User: What is the target here, and what are the two starting sequences?

Advisor: The target is a MarR-type helix-turn-helix domain protein from Nakamurella, and the sequence shown may be only one domain of it. MarR-family proteins are typically DNA-binding transcription regulators. The binder is a nanobody, and both chains are numbered sequentially as shown.
Target: MGDAEDATVTAAAAALRELILAGEKYRQVASAHLGLDVGAAQAVSYLYSRGAMGQRDLGVLLGFNTSSITALVDRLERDRIARRLPHPTDRRRTVLQLTEDGRAAVDALGPWFVAAFDDIEPAAMPTVTAALSTIAENLRVQTQDMAARRPAKASGADGR
Starting nanobody: QVQLVETGGGLVQAGGSLRLSCATSGFTVSDFYMGWYRQAPGKERELVASIFILGFTKYADSVKGRFTISRDNAKNTISLEMNSLKPDDTAVYYCNIVGIDGDDGDNWGQGTQVTVSS

A model of the two together, with the target as the first chain:
């Protein structure tokens, strides 16, 4: 019993590693199809999935500093992929929203992305969605925890 | 004019259920990452449930499995179904757009009081 559970978790972890590698490659290729660098494509993916959001929120999600996120947002606006709008419930803020053209560009890639679920039974899709959601949140939390535990610099070491 | 009107709160025994509703006007809920927040006396407002425009939902650990957020695009509303309520769920519940700084906005509804008695 315990050995079977260990093997199951080990297999799941291996599958997750392969999924991450495949996803990294997919993003590289998808961004080229959109004519965007990888960071801009990631920003577009957040706007597509989550909806309009503030520039600061987007910067946090991407891990971009203020100047980098400003430059990215200016590029998306110049290319008419996204636009700034007043924040509906916070008059001090603006939100970035995909334009109709920006949304259509991502929609055109939809068939390729949805094909990742080929051969999964339709009845299993709610379970798959819940599992992917849980795994993604756990990774997000663990990544934040890892970042907070930066190693102390070794004192008196070889003078690096 | 942007308005957020929360309804459906009340007094309920522990283990009971409530359904909250958020009627919005002045913006389209399906364009934004929407959520339900709650605030107990003396505590900070906390996000408890949220829904992306593509329909993916997220929940705080304290309510996971008990609360369900949903959106009705035709009525421009979001809802929170709360089951297996606990005294710790006692709070004023608010809906709004989700963001990192989300509780500093200048346009919140009055909220709806949920009180769970033991």
């Amino acid at each position: 019993m315990g050995d079977a559970e260990d093997a199951t978790v080990t297999a799941a972890a291996a599958a997750l590693r392969e999924l991450i590698l495949a996803g990294e490659k997919y993003r590289q290729v998808a961004s080229a199809h959109l004519g965007l660098d990888v960071g801009a494509a990631q920003a577009v993916s957040y706007l597509y999935s989550r909806g309009a959001m503030g520039q600061r929120d987007l910067g946090v999600l991407l891990g971009f500093n203020t100047s980098s996120i400003t430059a990215l947002v200016d590029r998306l606006e110049r290319d008419r992929i996204a636009r700034r709008l007043p924040h509906p419930t916070d008059r001090r803020r603006t939100v970035l929203q995909l334009t109709e053209d920006g949304r259509a560009a991502v929609d055109a890639l939809g068939p390729w992305f949805v094909a990742a679920f080929d051969d999964i039974e339709p009845a299993a899709m709610p379970t798959v969605t819940a599992a992917l959601s849980t795994i993604a949140e756990n990774l997000r939390v663990q990544t934040q925890d890892m970042a907070a535990r930066r190693p102390a610099k070794a004192s008196g070491a070889d003078g690096r | 004019q942007v308005q957020l009107v929360e309804t459906g709160g009340g007094l309920v025994q522990a283990g009971g259920s409530l359904r909250l509703s958020c009627a919005t006007s002045g913006f389209t809920v399906s364009d934004f990452y929407m959520g339900w927040y709650r605030q107990a006396p003396g505590k900070e407002r906390e996000l408890v449930a949220s829904i992306f425009i593509l329909g993916f939902t997220k929940y705080a650990d304290s309510v996971k499995g008990r609360f369900t957020i949903s959106r009705d695009n035709a009525k421009n509303t979001i809802s929170l179904e709360m089951n297996s309520l606990k005294p710790d769920d006692t709070a004023v519940y608010y809906c709004n757009i989700v963001g990192i700084d989300g509780d500093d906005g200048d346009n919140w509804g009055q909220g709806t009081q949920v009180t769970v008695s033991s």

User: Where does the nanobody sit, and how far can I trust the picture?

Advisor: It sits on a strongly basic patch. Target helices supply Tyr48, Ser49, Arg50, Asp57, Val60, Ser133, Glu137 and Arg140, while a loop supplies His87 to Arg93. Binder CDR1 and CDR2 lie near Arg50 and Ser49, and CDR3 reaches Asp57 and the loop. The structures come from modelling, and so does every verdict on binding: these are predictions, not measurements.

User: Start with CDR2. Binder Phe52 packs on target Ser49 and Arg50. What does Phe52 to Glu do?

Advisor: It is predicted to stabilize the complex, so Glu52 is carried forward. The aromatic packing on Ser49 goes, but Glu52 still packs on Arg50 and adds a salt bridge to it. A likely reason is that an acid suits this basic patch better than a neutral ring.

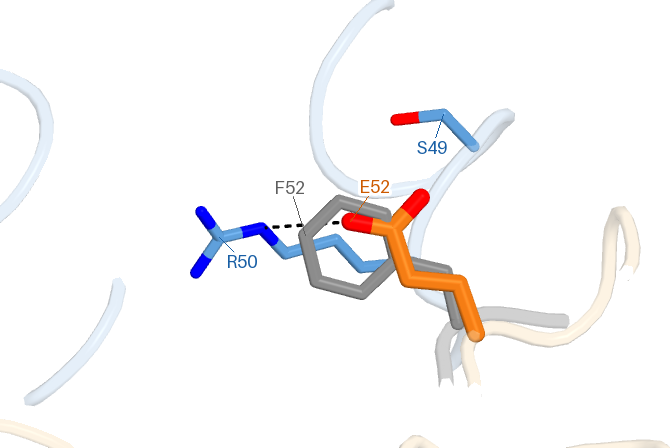
Close-up of Phe52 to Glu beside target Ser49 and Arg50, with the old side chain in gray, the new one in orange and the target's residues in blue. Here and below, any dashes link polar atoms that lie close in one sampled model; some don't hold up in repeat predictions, and the text doesn't count them.

User: At the same position, what about Glu52 to Gly?

Advisor: This mutant falls far behind the running best in silico, and Glu52 stays. Glycine has no side chain to hold the salt bridge to target Arg50, which probably contributes. The model finds no reliable placement for the mutant, so its contacts can't be read.

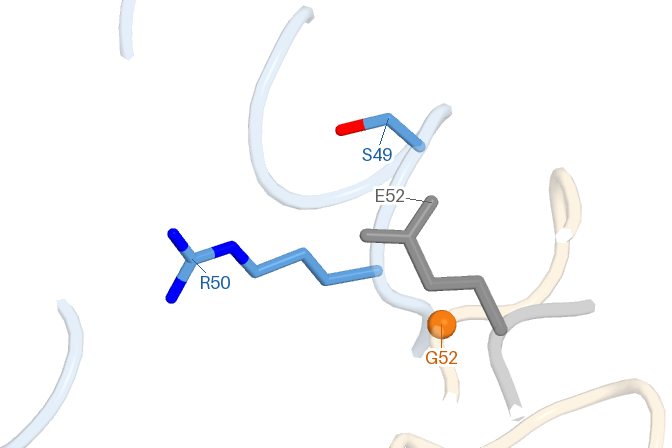
Close-up of Glu52 to Gly, with target Ser49 and Arg50.

User: Now CDR3. Binder Gly105 makes only slight contact with target Thr89 and Asp90. What follows from Gly105 to Tyr?

Advisor: The modelled interaction gets stronger, and Tyr105 joins Glu52 in the running best. The new ring packs on target His87, Asp90 and Arg93. Nearby, binder Asp101 gains a salt bridge with Arg93, and Asp104 gains both a backbone hydrogen bond and a salt bridge with Arg92. The inference is that a large aromatic side chain fills space glycine leaves empty.

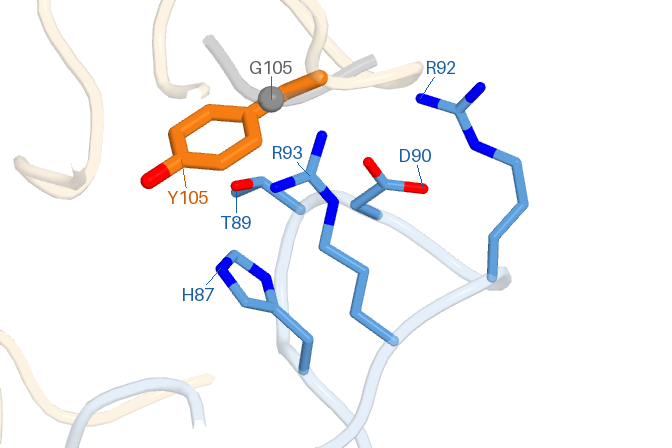
Close-up of Gly105 to Tyr, with target His87, Thr89, Asp90, Arg92 and Arg93.

User: Back to position 52. Glu52 to Asp keeps the negative charge on a shorter side chain. How does it fare?

Advisor: It underperforms the running best in silico, so Glu52 remains. Asp52 packs on target Ser49 and no longer contacts Arg50, perhaps because it is too short. Elsewhere, Leu54 loses its backbone pairing with Ser49 and Asp101 its salt bridge with Arg56, although Asp106 gains one with Arg92.

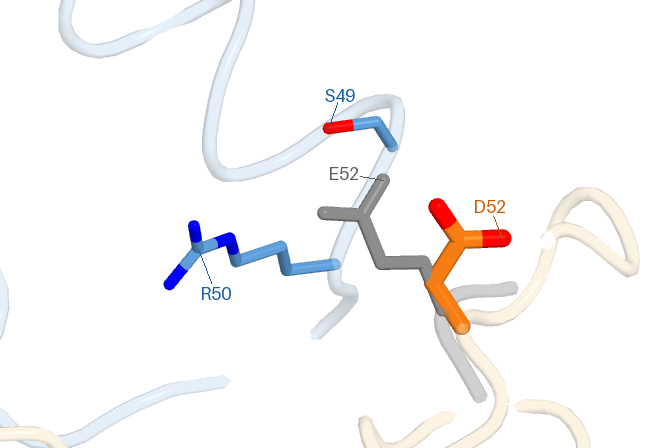
Close-up of Glu52 to Asp, with target Ser49 and Arg50.

User: Binder Ile97, in CDR3, packs on target His87 and Pro88. Does Ile97 to Leu matter?

Advisor: Hardly: it is predicted to be tolerated, about level with the running best, which keeps Ile97. Leu97 packs on the same two residues. That fits a swap between greasy side chains of similar size.

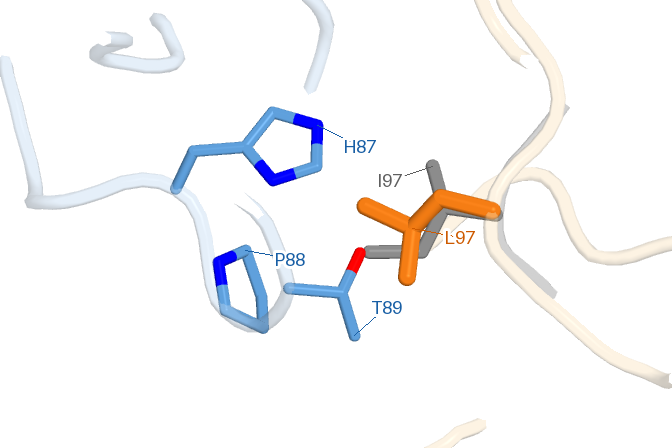
Close-up of Ile97 to Leu, with target His87, Pro88 and Thr89.

User: In CDR1, binder Phe32 packs on target Ala52, Pro88 and Val95. What about a bigger aromatic, Phe32 to Trp?

Advisor: The modelled interaction gets weaker, and Phe32 is retained. Trp32 touches the same three residues, so the contacts don't account for the drop. The larger ring may simply fit less easily, but that is a guess.

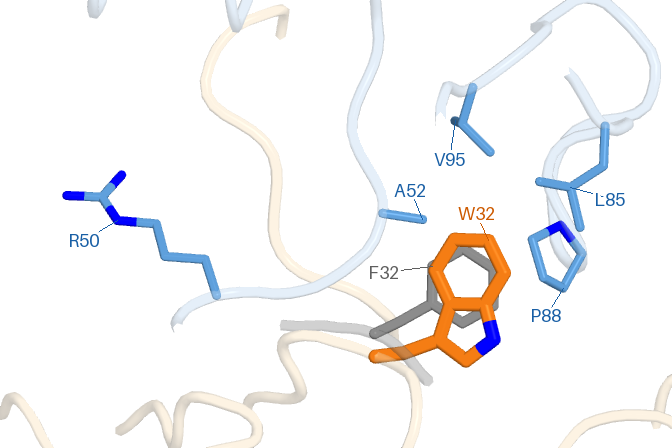
Close-up of Phe32 to Trp, with target Arg50, Ala52, Pro88 and Val95.

User: Next, three changes together: Lys58 to Ser in CDR2, with Ile100 to Tyr and Asp101 to Tyr in CDR3. What happens?

Advisor: The combination is predicted to be strongly damaging, and none of it is kept. In the running best, Lys58 sits near the like-charged Arg50 and Arg140, Ile100 packs on target Asp57 and Val60, and Asp101 forms salt bridges with Arg56 and Arg93. In the mutant, Ser58 has no steady contact. Tyr100 packs on Arg50 and Asp57, while Tyr101 packs on Val60 and Leu61, without the salt bridges. The whole pose shifts, and CDR2 loses backbone pairing with Ser49. Losing an acid among arginines may hurt, but the three changes can't be separated here.

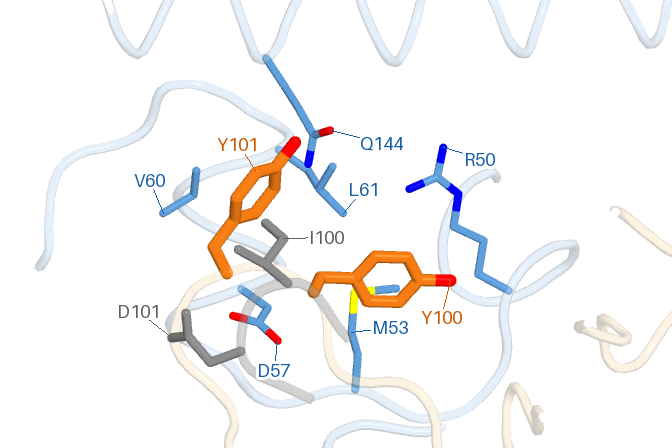
Close-up of Ile100 to Tyr and Asp101 to Tyr, with the old binder laid onto the new pose, near target Arg50, Asp57, Val60 and Leu61.

User: Binder Phe56, in CDR2, packs on target Ser133. Can a small polar residue serve, as in Phe56 to Asn?

Advisor: It is predicted to destabilize the complex severely, so Phe56 stays. Asn56 keeps no steady contact with the target, plausibly because it lacks the ring's bulk and greasiness. Contacts at a distance also go, including Phe27 on Pro88 and the Asn96 hydrogen bond to Thr89, though Ile100 gains packing on His87 and Pro88.

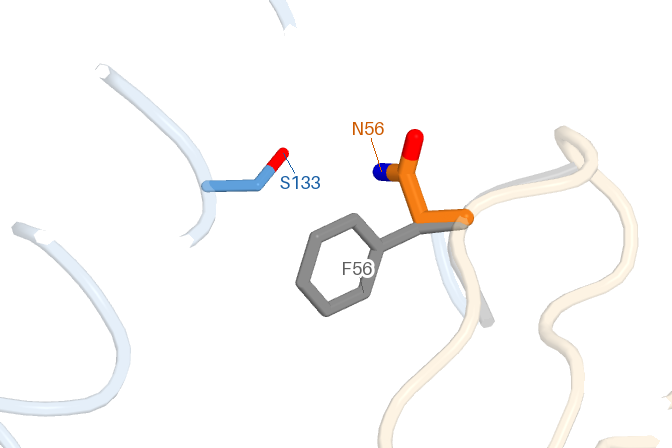
Close-up of Phe56 to Asn, with target Ser133.

User: What about Phe56 to Tyr, Ile97 to Val and Asp106 to Glu, all at once?

Advisor: This mutant is far worse than the running best in silico, and all three original residues remain. Phe56 packs on target Ser133 and Ile97 on His87 and Pro88. Asp106 pairs with Thr89 through its backbone and forms a salt bridge with Arg91. The model gives no trustworthy placement for the mutant. Each change looks modest on paper, so the contacts can't tell us which one matters.

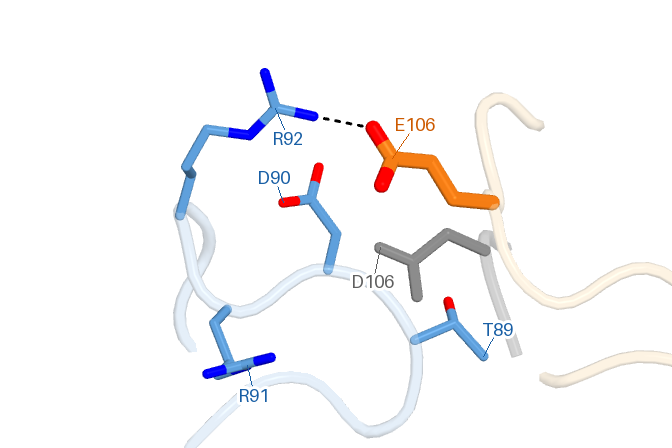
Close-up of Asp106 to Glu, with target Thr89, Asp90, Arg91 and Arg92.

User: And another trio: Phe32 to Leu, Leu54 to Thr and Asn107 to His?

Advisor: Again the predicted loss is large, and the running best is unchanged. Phe32 packs on target Ala52, Pro88 and Val95; Leu54 packs on Tyr48 and Ser49; Asn107 pairs with Thr89 through its backbone. Two of the changes cut greasy bulk, which may contribute, but the mutant has no dependable pose and the blame can't be divided.

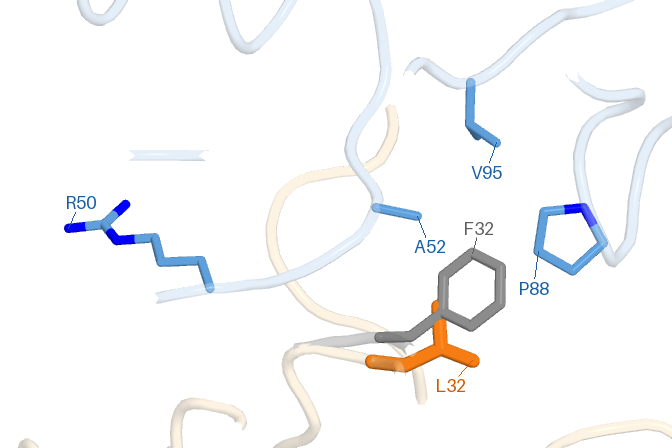
Close-up of Phe32 to Leu, with target Arg50, Ala52, Pro88 and Val95.

User: Binder Asp31, in CDR1, pairs with target Ala52 backbone to backbone. Does Asp31 to Ser disturb that?

Advisor: No, the pairing survives, and the mutant is predicted to be roughly equal to the running best, which keeps Asp31. A contact made by the backbone probably depends little on the side chain. The model does lose the Asp101 salt bridge with Arg93, without a clear cost.

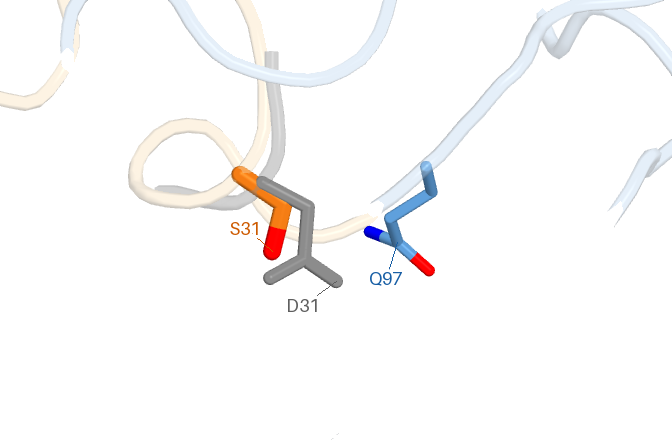
Close-up of Asp31 to Ser, with target Gln97.

User: Position 52 once more. Could an aromatic with a hydroxyl work, Glu52 to Tyr?

Advisor: It is predicted to be highly damaging, and Glu52 holds its place. Tyrosine can't replace the acid's salt bridge with target Arg50, a probable part of the problem. The mutant's pose is too uncertain to show what contacts remain.

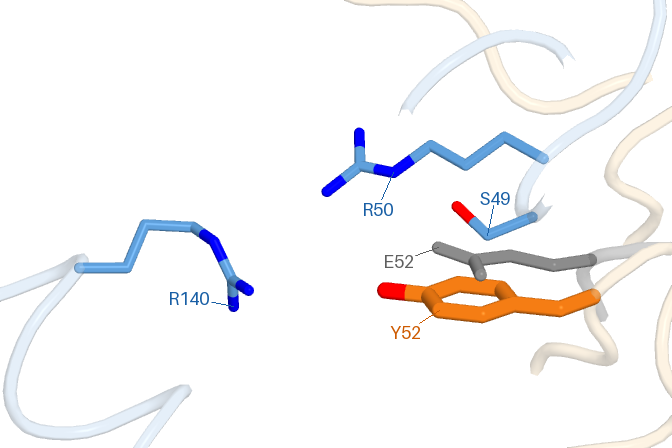
Close-up of Glu52 to Tyr, with target Ser49, Arg50 and Arg140.

User: Binder Ile100 packs on target Asp57 and Val60, and its backbone hydrogen-bonds to Asp57. What does Ile100 to Thr do?

Advisor: The modelled interaction gets much weaker, so Ile100 stays. Locally that is surprising: Thr100 keeps those contacts, adds a side-chain hydrogen bond to Asp57 and touches Leu61. Elsewhere, though, Asn96 loses its contacts with Thr89, and Ile97 its packing on His87. Thr100 is smaller and less greasy, which may matter beside Val60, but the contacts don't prove it.

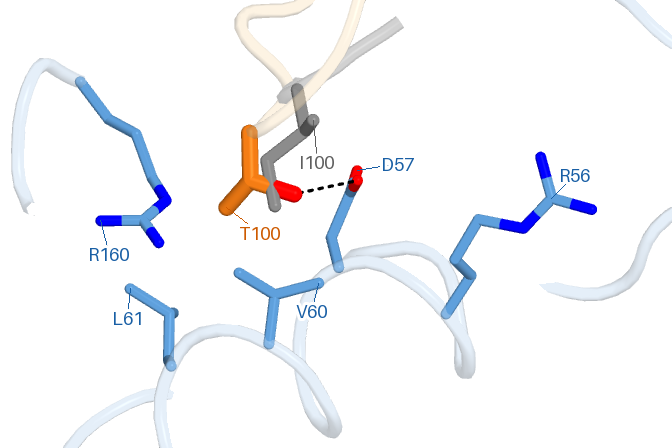
Close-up of Ile100 to Thr, with target Arg56, Asp57, Val60 and Leu61.

User: How about Phe27 to Glu, Ile97 to Ser and Tyr105 to Phe together?

Advisor: This mutant underperforms the running best by a wide margin in silico, and nothing is carried forward. Phe27 packs on target Pro88, Ile97 on His87 and Pro88, and Tyr105 on His87, Asp90 and Arg93. Putting polar side chains at 27 and 97 probably weakens the greasy contact with Pro88. With no reliable pose, the individual effects stay hidden.

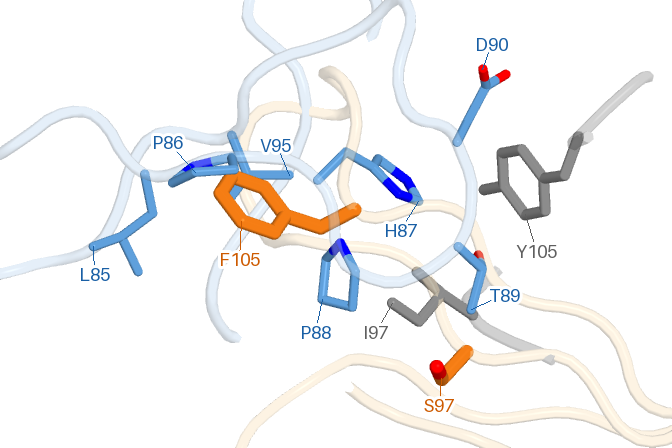
Close-up of Ile97 to Ser and Tyr105 to Phe, with the variant laid onto the earlier design's pose, near target His87, Pro88, Asp90 and Val95.

User: Binder Ile53, in CDR2, packs on target Arg50 and Gly51 and pairs with Ser49 through its backbone. What about Ile53 to Asp?

Advisor: It is predicted to destabilize the complex badly, and Ile53 remains. An acid near target Arg50 might look attractive, so charge alone doesn't explain the result. The model settles on no firm pose, and the contacts give no answer.

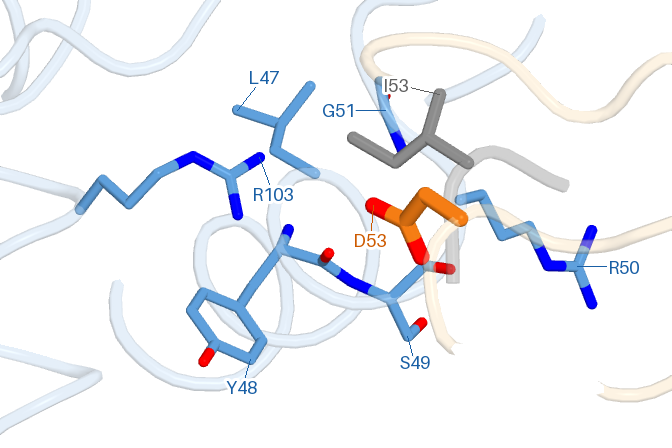
Close-up of Ile53 to Asp, with target Ser49, Arg50, Gly51 and Arg103.

User: Now Ile53 to Arg, together with Lys58 to Ser and Ile100 to Tyr. What is the prediction?

Advisor: The trio is predicted to be advantageous, and all three changes enter the running best. Arg53 keeps the packing on target Arg50 and Gly51, adds Arg103, and hydrogen-bonds to the backbone of Tyr48, despite the like charge of Arg103. Ser58 hydrogen-bonds to Glu137 and Arg140, where Lys58 had sat near like charges. Tyr100 keeps its backbone bond to Asp57 and its packing on Val60. Relief of charge repulsion at 58 may help, but no single change earns the credit.

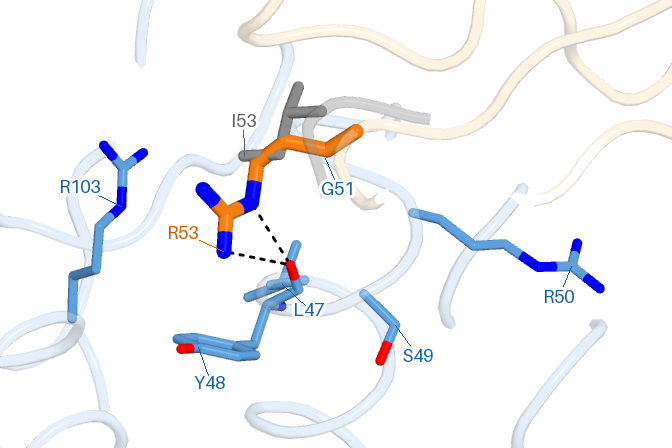
Close-up of Ile53 to Arg, with target Tyr48, Ser49, Arg50, Gly51 and Arg103.

User: So which design finishes as the overall best?

Advisor: It is this last mutant, carrying Glu52, Arg53, Ser58, Tyr100 and Tyr105. It is predicted to be far better than the start, with a confidently modelled interface.
Final nanobody: QVQLVETGGGLVQAGGSLRLSCATSGFTVSDFYMGWYRQAPGKERELVASIERLGFTSYADSVKGRFTISRDNAKNTISLEMNSLKPDDTAVYYCNIVGYDGDDYDNWGQGTQVTVSS

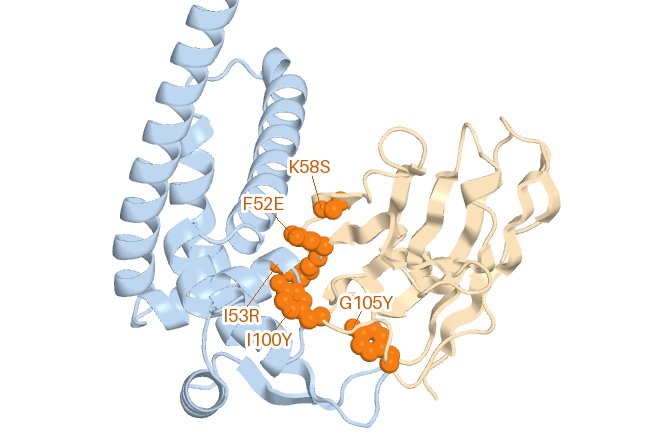
The whole final complex, with the target in pale blue, the binder in pale orange, and the side chains that differ from the start as orange spheres.

User: What does this target want from a binder, then?

Advisor: The predictions favor an acid with reach at binder position 52, facing target Arg50: Glu beats Phe and Asp, while Gly and Tyr do much worse. They favor greasy bulk at 56, where Asn fails, and at 97, where Leu matches Ile. At 32, Phe beats the larger Trp. Tyr105 gains over Gly by covering His87, Asp90 and Arg93.

Some lessons are less certain. Arg53, Ser58 and Tyr100 succeed as a set, so their separate worth is unknown, though Asp53 and Thr100 each fail alone. Ser58 and Tyr100 also appear in the failed trio with Tyr101. That casts suspicion on losing Asp101, but the background differs, so it isn't proof.

Backbone pairing with Ala52, Ser49 and Thr89 frames the interface, and position 31 tolerates Ser. What to avoid is trimming the side chain at 52 or 56, assuming any acid will suit a basic patch, or changing several contact residues together and expecting to learn which one mattered.